# Swapping side chains on a minibinder against a Geobacter NosL protein

The target was a NosL family protein from Geobacter, possibly just one domain of it.

Target sequence: MKMRYFTAAMLVVAGVFLASGQPAVAGHAHHGHDGAAESPVAAPADAVEYPDCVHCGMDRVKFAHSRMLIVYQDGEKVATCSIRCVALDLKTKKNKPVASFQVGDFTNGTLIDAEKAHWVIGGDRRGVMTKTPKWAFADKDAAEAFFARHGGTPATFAEALKAATDEL

The binder was a three-helix miniprotein of 63 residues.

Starting binder sequence: QNYNYAYSYEYEYMRELEEEFGEEGRRAFRAFERFVEEGDEAFEEFAREMRRIRRLERRRAAA

The two are predicted to dock like this:
Amino acid sequence: MKMRYFTAAMLVVAGVFLASGQPAVAGHAHHGHDGAAESPVAAPADAVEYPDCVHCGMDRVKFAHSRMLIVYQDGEKVATCSIRCVALDLKTKKNKPVASFQVGDFTNGTLIDAEKAHWVIGGDRRGVMTKTPKWAFADKDAAEAFFARHGGTPATFAEALKAATDEL
Amino acid sequence: QNYNYAYSYEYEYMRELEEEFGEEGRRAFRAFERFVEEGDEAFEEFAREMRRIRRLERRRAAA
């Protein structure tokens, strides 16, 4: 379970794959963390378990910063590359009740509660599989810094999901 | 006006797939371009090509 299971490294460790006692800090043979925009060496546990978007096949490790996970009330899990394929799954499954939505934090790829996240719609960072970008942030200040630099409009999850549904 | 970093991510990924898988990668790349231009009408073709590529990648990884 430990070393084989990236869950230990599910600490997604924005640099903390080595959470305990390990001297190396770089995701790969380096000291630096210069690849912040690149996928980390240690993939998030949910992306290892569900590597492909169920609808479009896009790589959930490569696109960790936009990926989502739906847990339905009956326990079914649906993993997607982005909010677009969440909207598609909800449309396909009409009226199926959802227990939770999780999304990768744009800043560091950590799965967070999508309904509590701070979303930004639009801006100059093109989204993944969406006509208009839709990004989620755990930290409100990070979302504000993002749209101050890149544009877009702050939004709730409900607003982002409606926009994604309307783009289908 | 705005620089297309997100498009560069998807296009970069499609170029990597084309380099790795040749014609199957090129088919996926063309299907992606059509999806970007046409939207939902081209989505199913793109999804089909992506699933094909991901299966090929898994076979190779499984050795």

The target site was mostly loops. It included the hydrophobic Met58, Phe63 and Met129, the acidic Asp52 and Asp59, and the basic Lys62, with Arg84 and Leu88 on a helix.

All structures and outcomes here were predicted by computation, and none was measured. Each mutant was made from the running best, initially the starting design, and compared with it. Swaps always refer to binder residues.

## 1. p.Tyr5Glu

Binder Tyr5, in a loop, only grazed target Asp124. With glutamate there, the ranking was essentially unchanged. The binder repositioned and Glu5 found no lasting partner, suggesting that the tyrosine had contributed little.

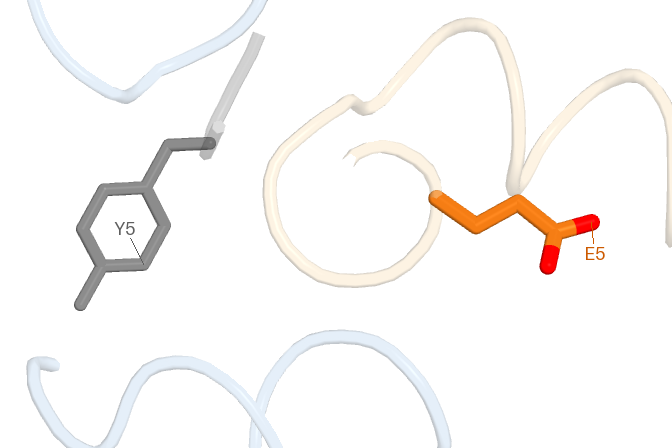
The p.Tyr5Glu swap, with the old binder overlaid on the new pose; close-ups show old side chains gray, new ones orange and target residues blue, though none was near enough here. Each close-up shows one of several predicted models, with close polar atoms joined by dashes; the text counts only contacts that most of the models share.

## 2. p.Asn4Phe

In the same binder loop, Asn4 brushed target Arg126. The predicted effect was neutral. The binder moved, but the new ring made no stable contact, so its hydrophobic surface apparently went unused.

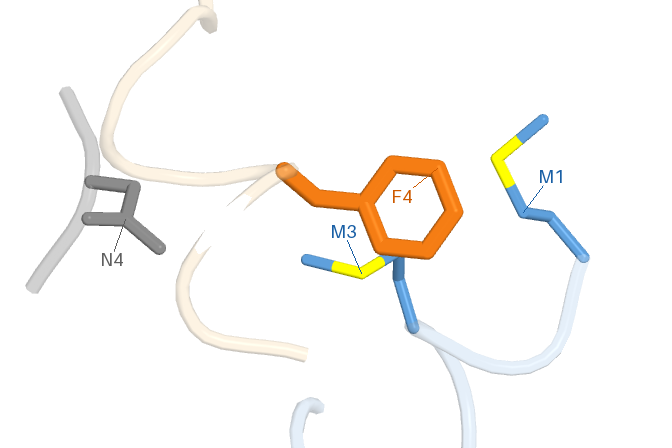
The p.Asn4Phe swap with target Met1 and Met3, the old binder overlaid on the new pose.

## 3. p.Phe35Leu+p.Arg54Glu

Phe35, on binder helix 2, rested against target Arg84 and Met129, while Arg54, on helix 3, formed salt bridges with target Asp52 and Asp59. The modelled interface deteriorated. Leu35 reached only Met129, and Glu54 put a negative charge beside Asp52. Repulsion was a plausible cause, although the lost ring could also have mattered.

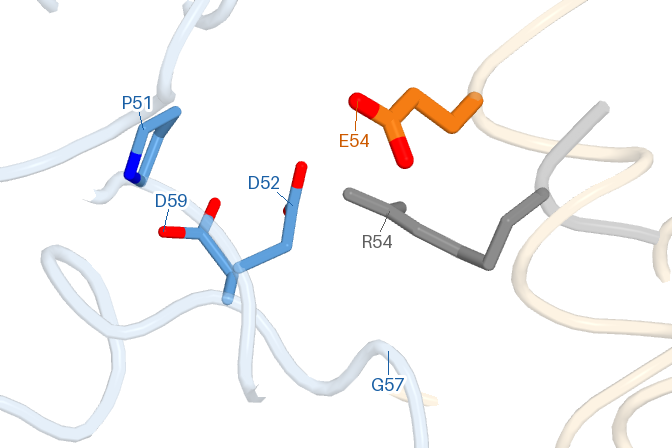
The p.Arg54Glu swap with target Asp52, Gly57 and Asp59.

## 4. p.Phe43Ala

Phe43, on binder helix 3, nestled among target His55, Cys56, Arg84, Leu88 and Met129. This mutant ranked lower and could not be placed reliably on the target. A methyl group presumably could not fill the space left by a large hydrophobic ring.

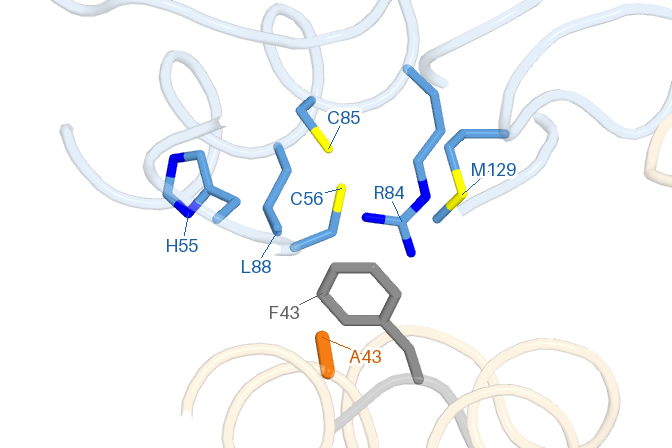
The p.Phe43Ala swap with target His55, Cys56, Arg84, Leu88 and Met129.

## 5. p.Asp40Glu

Asp40, on binder helix 3, made a salt bridge with target Arg84 and touched Leu168. The predicted effect was positive, and this mutant became the running best. Glu40 kept both partners. Elsewhere, binder Met14 met target Met58, and binder Phe35 left Arg84. The longer acid may have suited this particular arrangement, but the contacts gave no clear explanation.

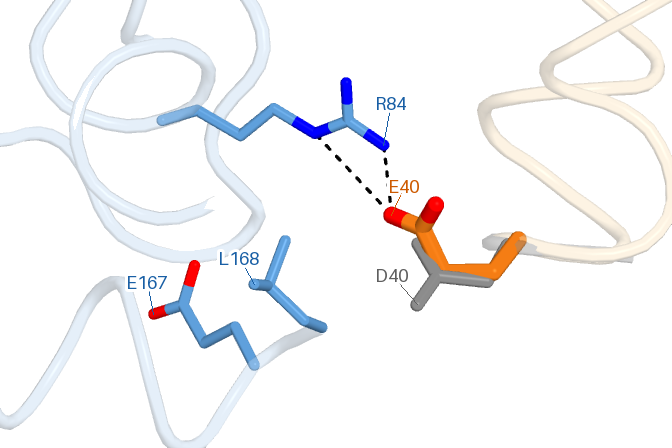
The p.Asp40Glu swap with target Arg84, Glu167 and Leu168.

## 6. p.Tyr13His

Tyr13, on binder helix 1, lay against target Asp59, Lys62 and Phe63. The mutant ranked level with the running best. As the binder resettled, His13 kept Lys62 and Phe63 and exchanged Asp59 for Met58. A smaller ring seemed adequate here.

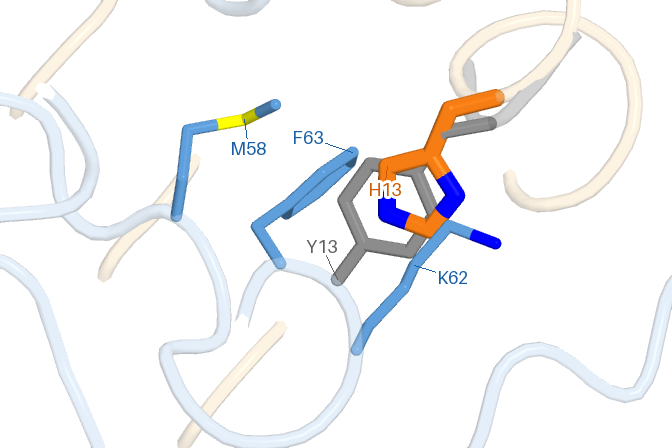
The p.Tyr13His swap with target Met58, Lys62 and Phe63, the old binder overlaid on the new pose.

## 7. p.Phe46Ile+p.Ala47Phe

On binder helix 3, Phe46 touched target Met58 and Met129, and Ala47 touched Cys56. The modelled interface deteriorated sharply. Ile46 lost Met58, while Phe47 reached His55 as well as Cys56. Either the missing ring at 46 or crowding at 47 could have been responsible.

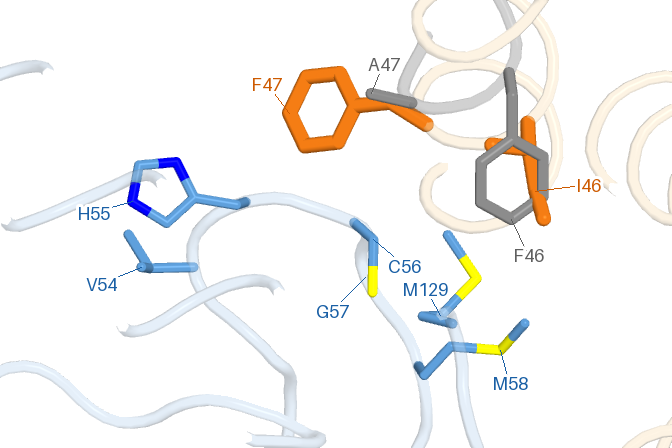
The p.Phe46Ile+p.Ala47Phe swaps with target His55, Cys56, Met58 and Met129.

## 8. p.Glu10Asp+p.Arg54Lys

Glu10, on binder helix 1, contacted target Met58, Phe63 and Val128 and hydrogen-bonded to the Met129 backbone. Binder Arg54 paired with target Asp52 and Asp59. The mutant ranked far higher and became the running best, carrying Glu40 along.

In the altered pose, Asp10 kept the hydrogen bond and leaned on Met129 instead of Phe63. Lys54 kept the Asp52 salt bridge, gave up Asp59 and hydrogen-bonded to the target Gly57 backbone. Binder Tyr7 gained target Met129 and Thr130. Shorter side chains may have let the loops fit more snugly, but neither swap could be credited alone.

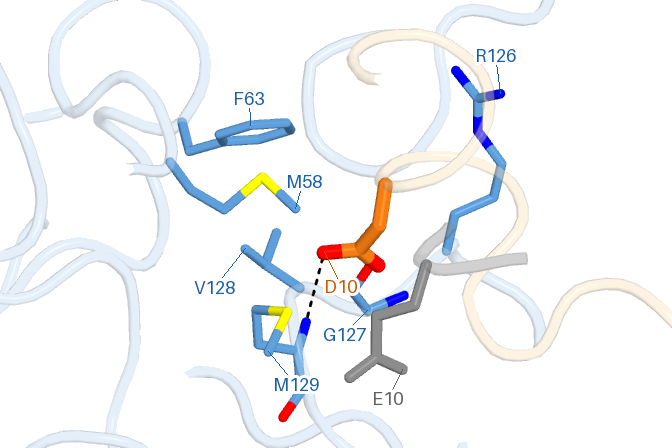
The p.Glu10Asp swap with target Met58, Phe63, Val128 and Met129.

## 9. p.Phe35Lys

Binder Phe35 now sat against both target Arg84 and Met129 again. The predicted effect of lysine was strongly negative, and no trustworthy pose emerged. The swap probably cost hydrophobic packing while bringing a positive charge near Arg84.

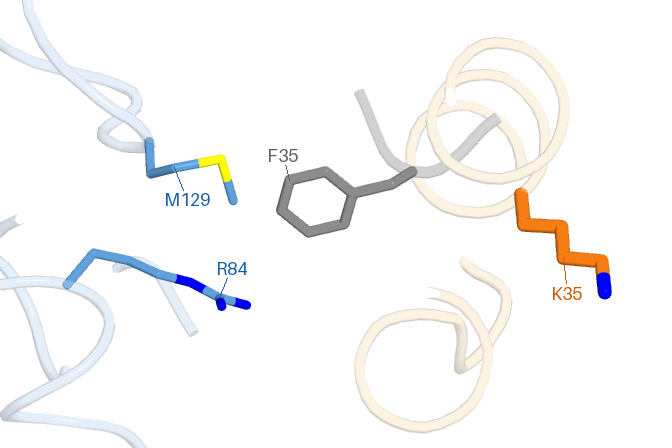
The p.Phe35Lys swap with target Arg84 and Met129, the mutant overlaid on the earlier pose.

## 10. p.Tyr5Glu+p.Phe32Met

Binder Tyr5 skimmed target Asp124, and Phe32, on helix 2, touched target Met58 and Met129. The modelled interface held steady. Glu5 again lacked a partner, and Met32 kept only Met129. Binder Met14 also lost Met58, so these two contacts with Met58 looked dispensable.

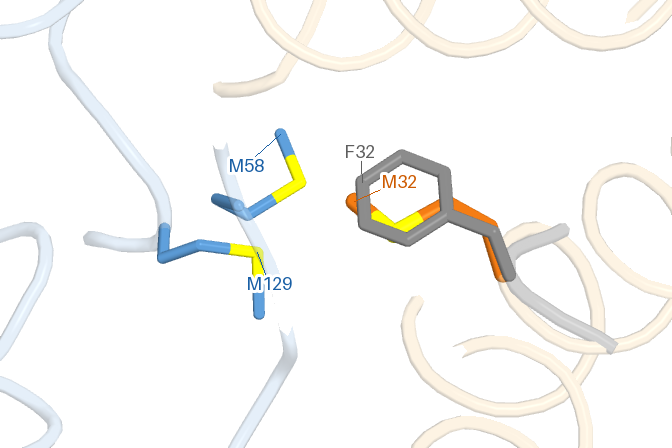
The p.Phe32Met swap with target Met58 and Met129.

## 11. p.Glu40Asp

This swap restored the original acid where binder Glu40 paired with target Arg84 and touched Leu168. The ranking hardly moved. Asp40 made the same contacts, suggesting that glutamate's earlier advantage depended on its surroundings. The running best retained Glu40.

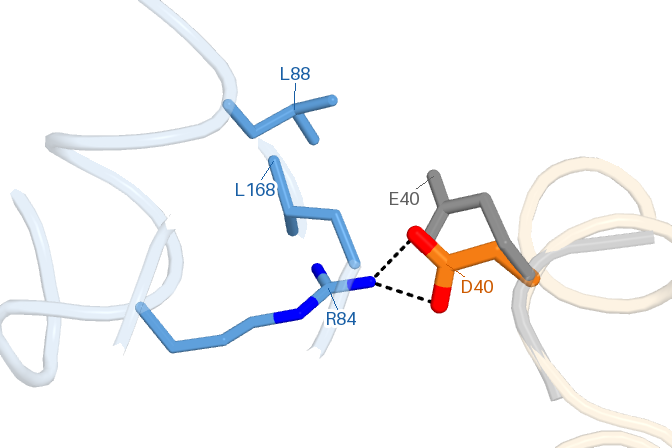
The p.Glu40Asp swap with target Arg84, Leu88 and Leu168.

## 12. p.Asp10Val

Binder Asp10 lay among target Met58, Val128 and Met129, hydrogen-bonding to the Met129 backbone. Valine had no appreciable predicted effect. It kept those neighbours without the hydrogen bond, perhaps because a compact hydrophobic group suited them about equally well.

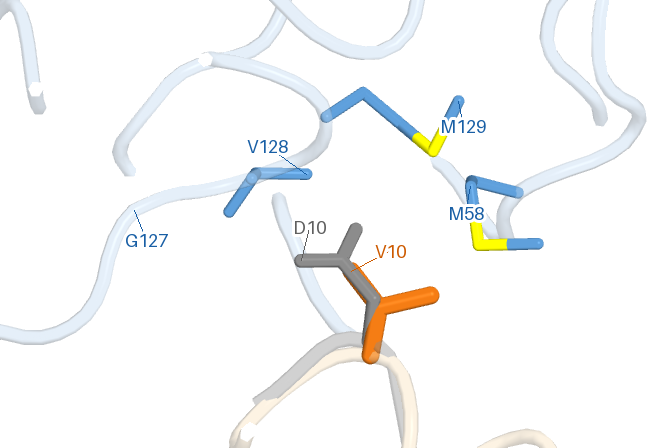
The p.Asp10Val swap with target Met58, Val128 and Met129.

## 13. p.Phe43Trp

Binder Phe43 occupied the patch formed by target His55, Cys56, Arg84 and Leu88. The tryptophan mutant ranked alongside the running best. Its ring kept the same partners, so the patch apparently had room for extra aromatic bulk without rewarding it.

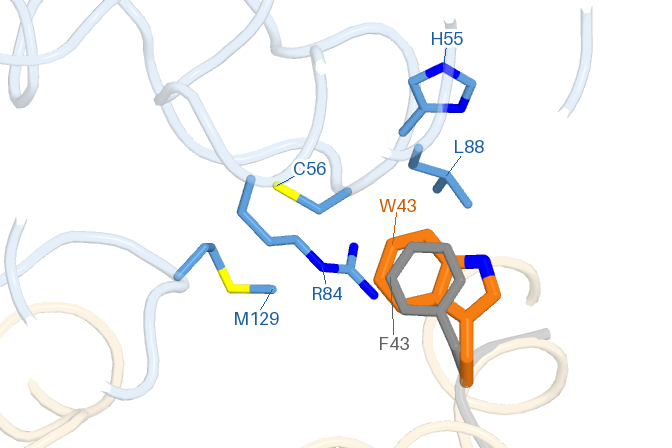
The p.Phe43Trp swap with target His55, Cys56, Arg84 and Leu88.

## 14. p.Glu57Lys

Glu57, on binder helix 3, sat near the similarly charged target Asp52. Reversing its charge left the modelled interface about as good as before. The binder shifted and Lys57 paired with Asp52, but binder Lys54 lost that salt bridge and its Gly57 hydrogen bond. Gain and loss may have cancelled.

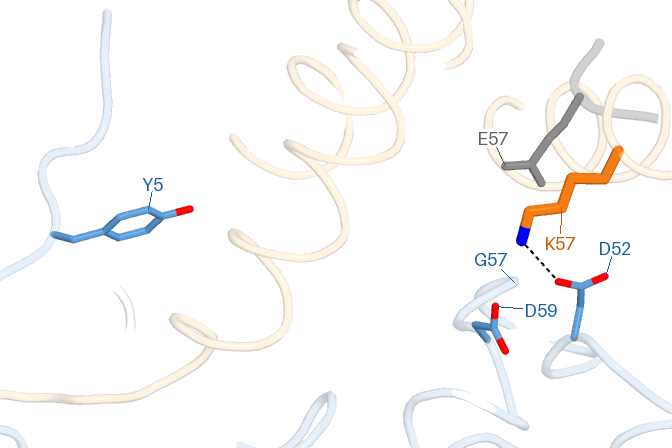
The p.Glu57Lys swap with target Asp52, Gly57 and Asp59.

## 15. p.Phe46Ile+p.Met50Phe

On binder helix 3, Phe46 now touched target Cys56, and Met50 lay along Cys56 and Gly57. The mutant ranked far lower, with no dependable placement. A rigid ring at 50 may have fitted the loop poorly. Ile46, shared with mutant 7, was also suspect but was never tested alone.

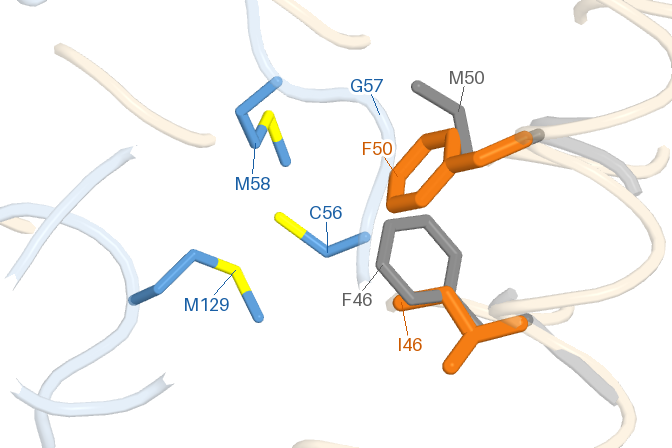
The p.Phe46Ile+p.Met50Phe swaps with target Cys56, Gly57, Met58 and Met129, the mutant overlaid on the earlier pose.

## 16. p.Glu19Pro+p.Phe43Met

Glu19, on binder helix 1, had no regular target partner, whereas Phe43 contacted target His55, Cys56, Arg84 and Leu88. The predicted effect was heavily negative. The binder moved, Met43 retained only Arg84, and Pro19 made no lasting contact. Losing the ring could explain this, but so could proline's tendency to disrupt helices.

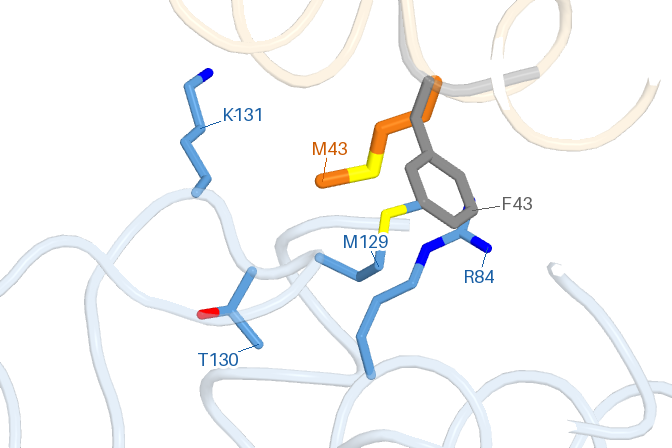
The p.Phe43Met swap with target Arg84, Met129, Thr130 and Lys131, the old binder overlaid on the new pose.

## 17. p.Tyr7His+p.Asp10Phe

Binder Tyr7, in a loop, covered target Met129, Thr130 and Lys131, while Asp10 contacted Met58, Val128 and Met129. The modelled interface deteriorated greatly. His7 disengaged, and Phe10 kept its neighbours but lost the backbone hydrogen bond as the binder shifted. Since valine had managed without that bond, bulk at 10 or the loss of Tyr7 seemed likelier causes.

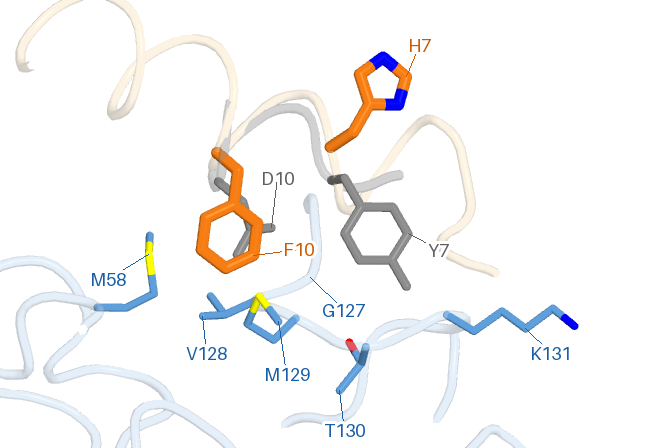
The p.Tyr7His+p.Asp10Phe swaps with target Met58, Val128, Met129, Thr130 and Lys131.

## 18. p.Phe43His

Binder Phe43 lay against target His55, Cys56, Arg84 and Leu88. With histidine, the design ranked much lower. His43 kept His55 and hydrogen-bonded to Arg84 but lost Cys56 and Leu88. The new polar bond apparently could not replace the packing of a larger, more hydrophobic ring.

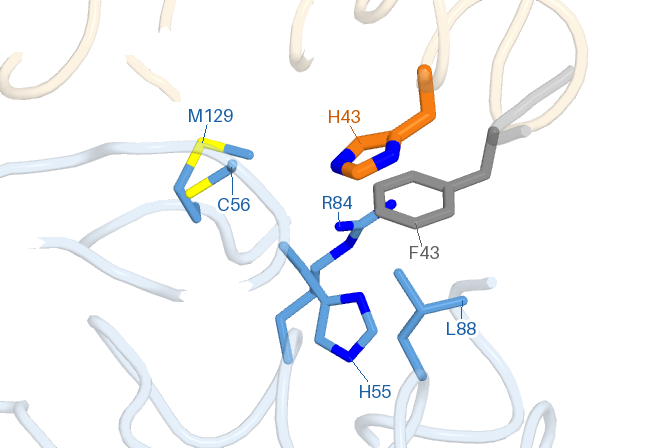
The p.Phe43His swap with target His55, Cys56, Arg84 and Leu88.

## What this target wants from a binder

The overall best was mutant 8, carrying p.Glu10Asp+p.Asp40Glu+p.Arg54Lys. It ranked far higher than the starting design, and its interface was predicted with confidence.

Final binder sequence: QNYNYAYSYDYEYMRELEEEFGEEGRRAFRAFERFVEEGEEAFEEFAREMRRIKRLERRRAAA

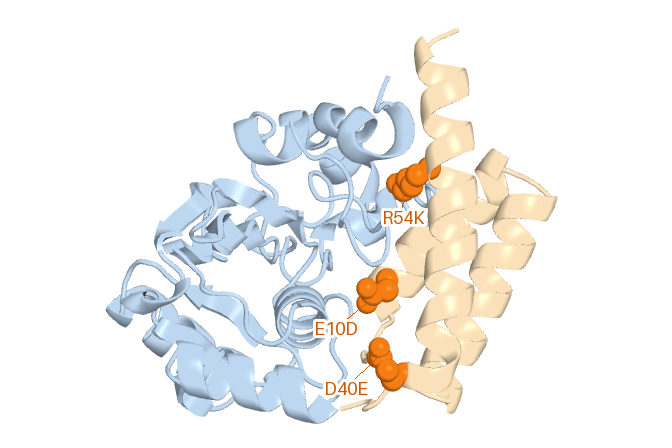
The final complex, with the target pale blue, the binder pale orange and side chains differing from the start as orange spheres.

The predictions favored a large hydrophobic aromatic, phenylalanine or tryptophan, at binder position 43, against target His55, Cys56, Arg84 and Leu88. They also favored keeping Phe35 beside target Arg84 and Met129. Binder Tyr7, Phe46 and Met50 looked worth preserving, although each was changed only in combination.

Around this core, the higher-ranking designs had an acid at binder position 40 facing target Arg84, a positive residue at 54 facing target Asp52, and a compact aspartate or valine at 10. Binder positions 4, 5, 13, 32 and 57 tolerated the swaps tried.

The predictions argued against alanine or histidine at binder position 43 and lysine at 35. Paired swaps also cautioned, less certainly, against an acid at 54, isoleucine at 46, proline in helix 1, and bulky rings at 10, 47 or 50.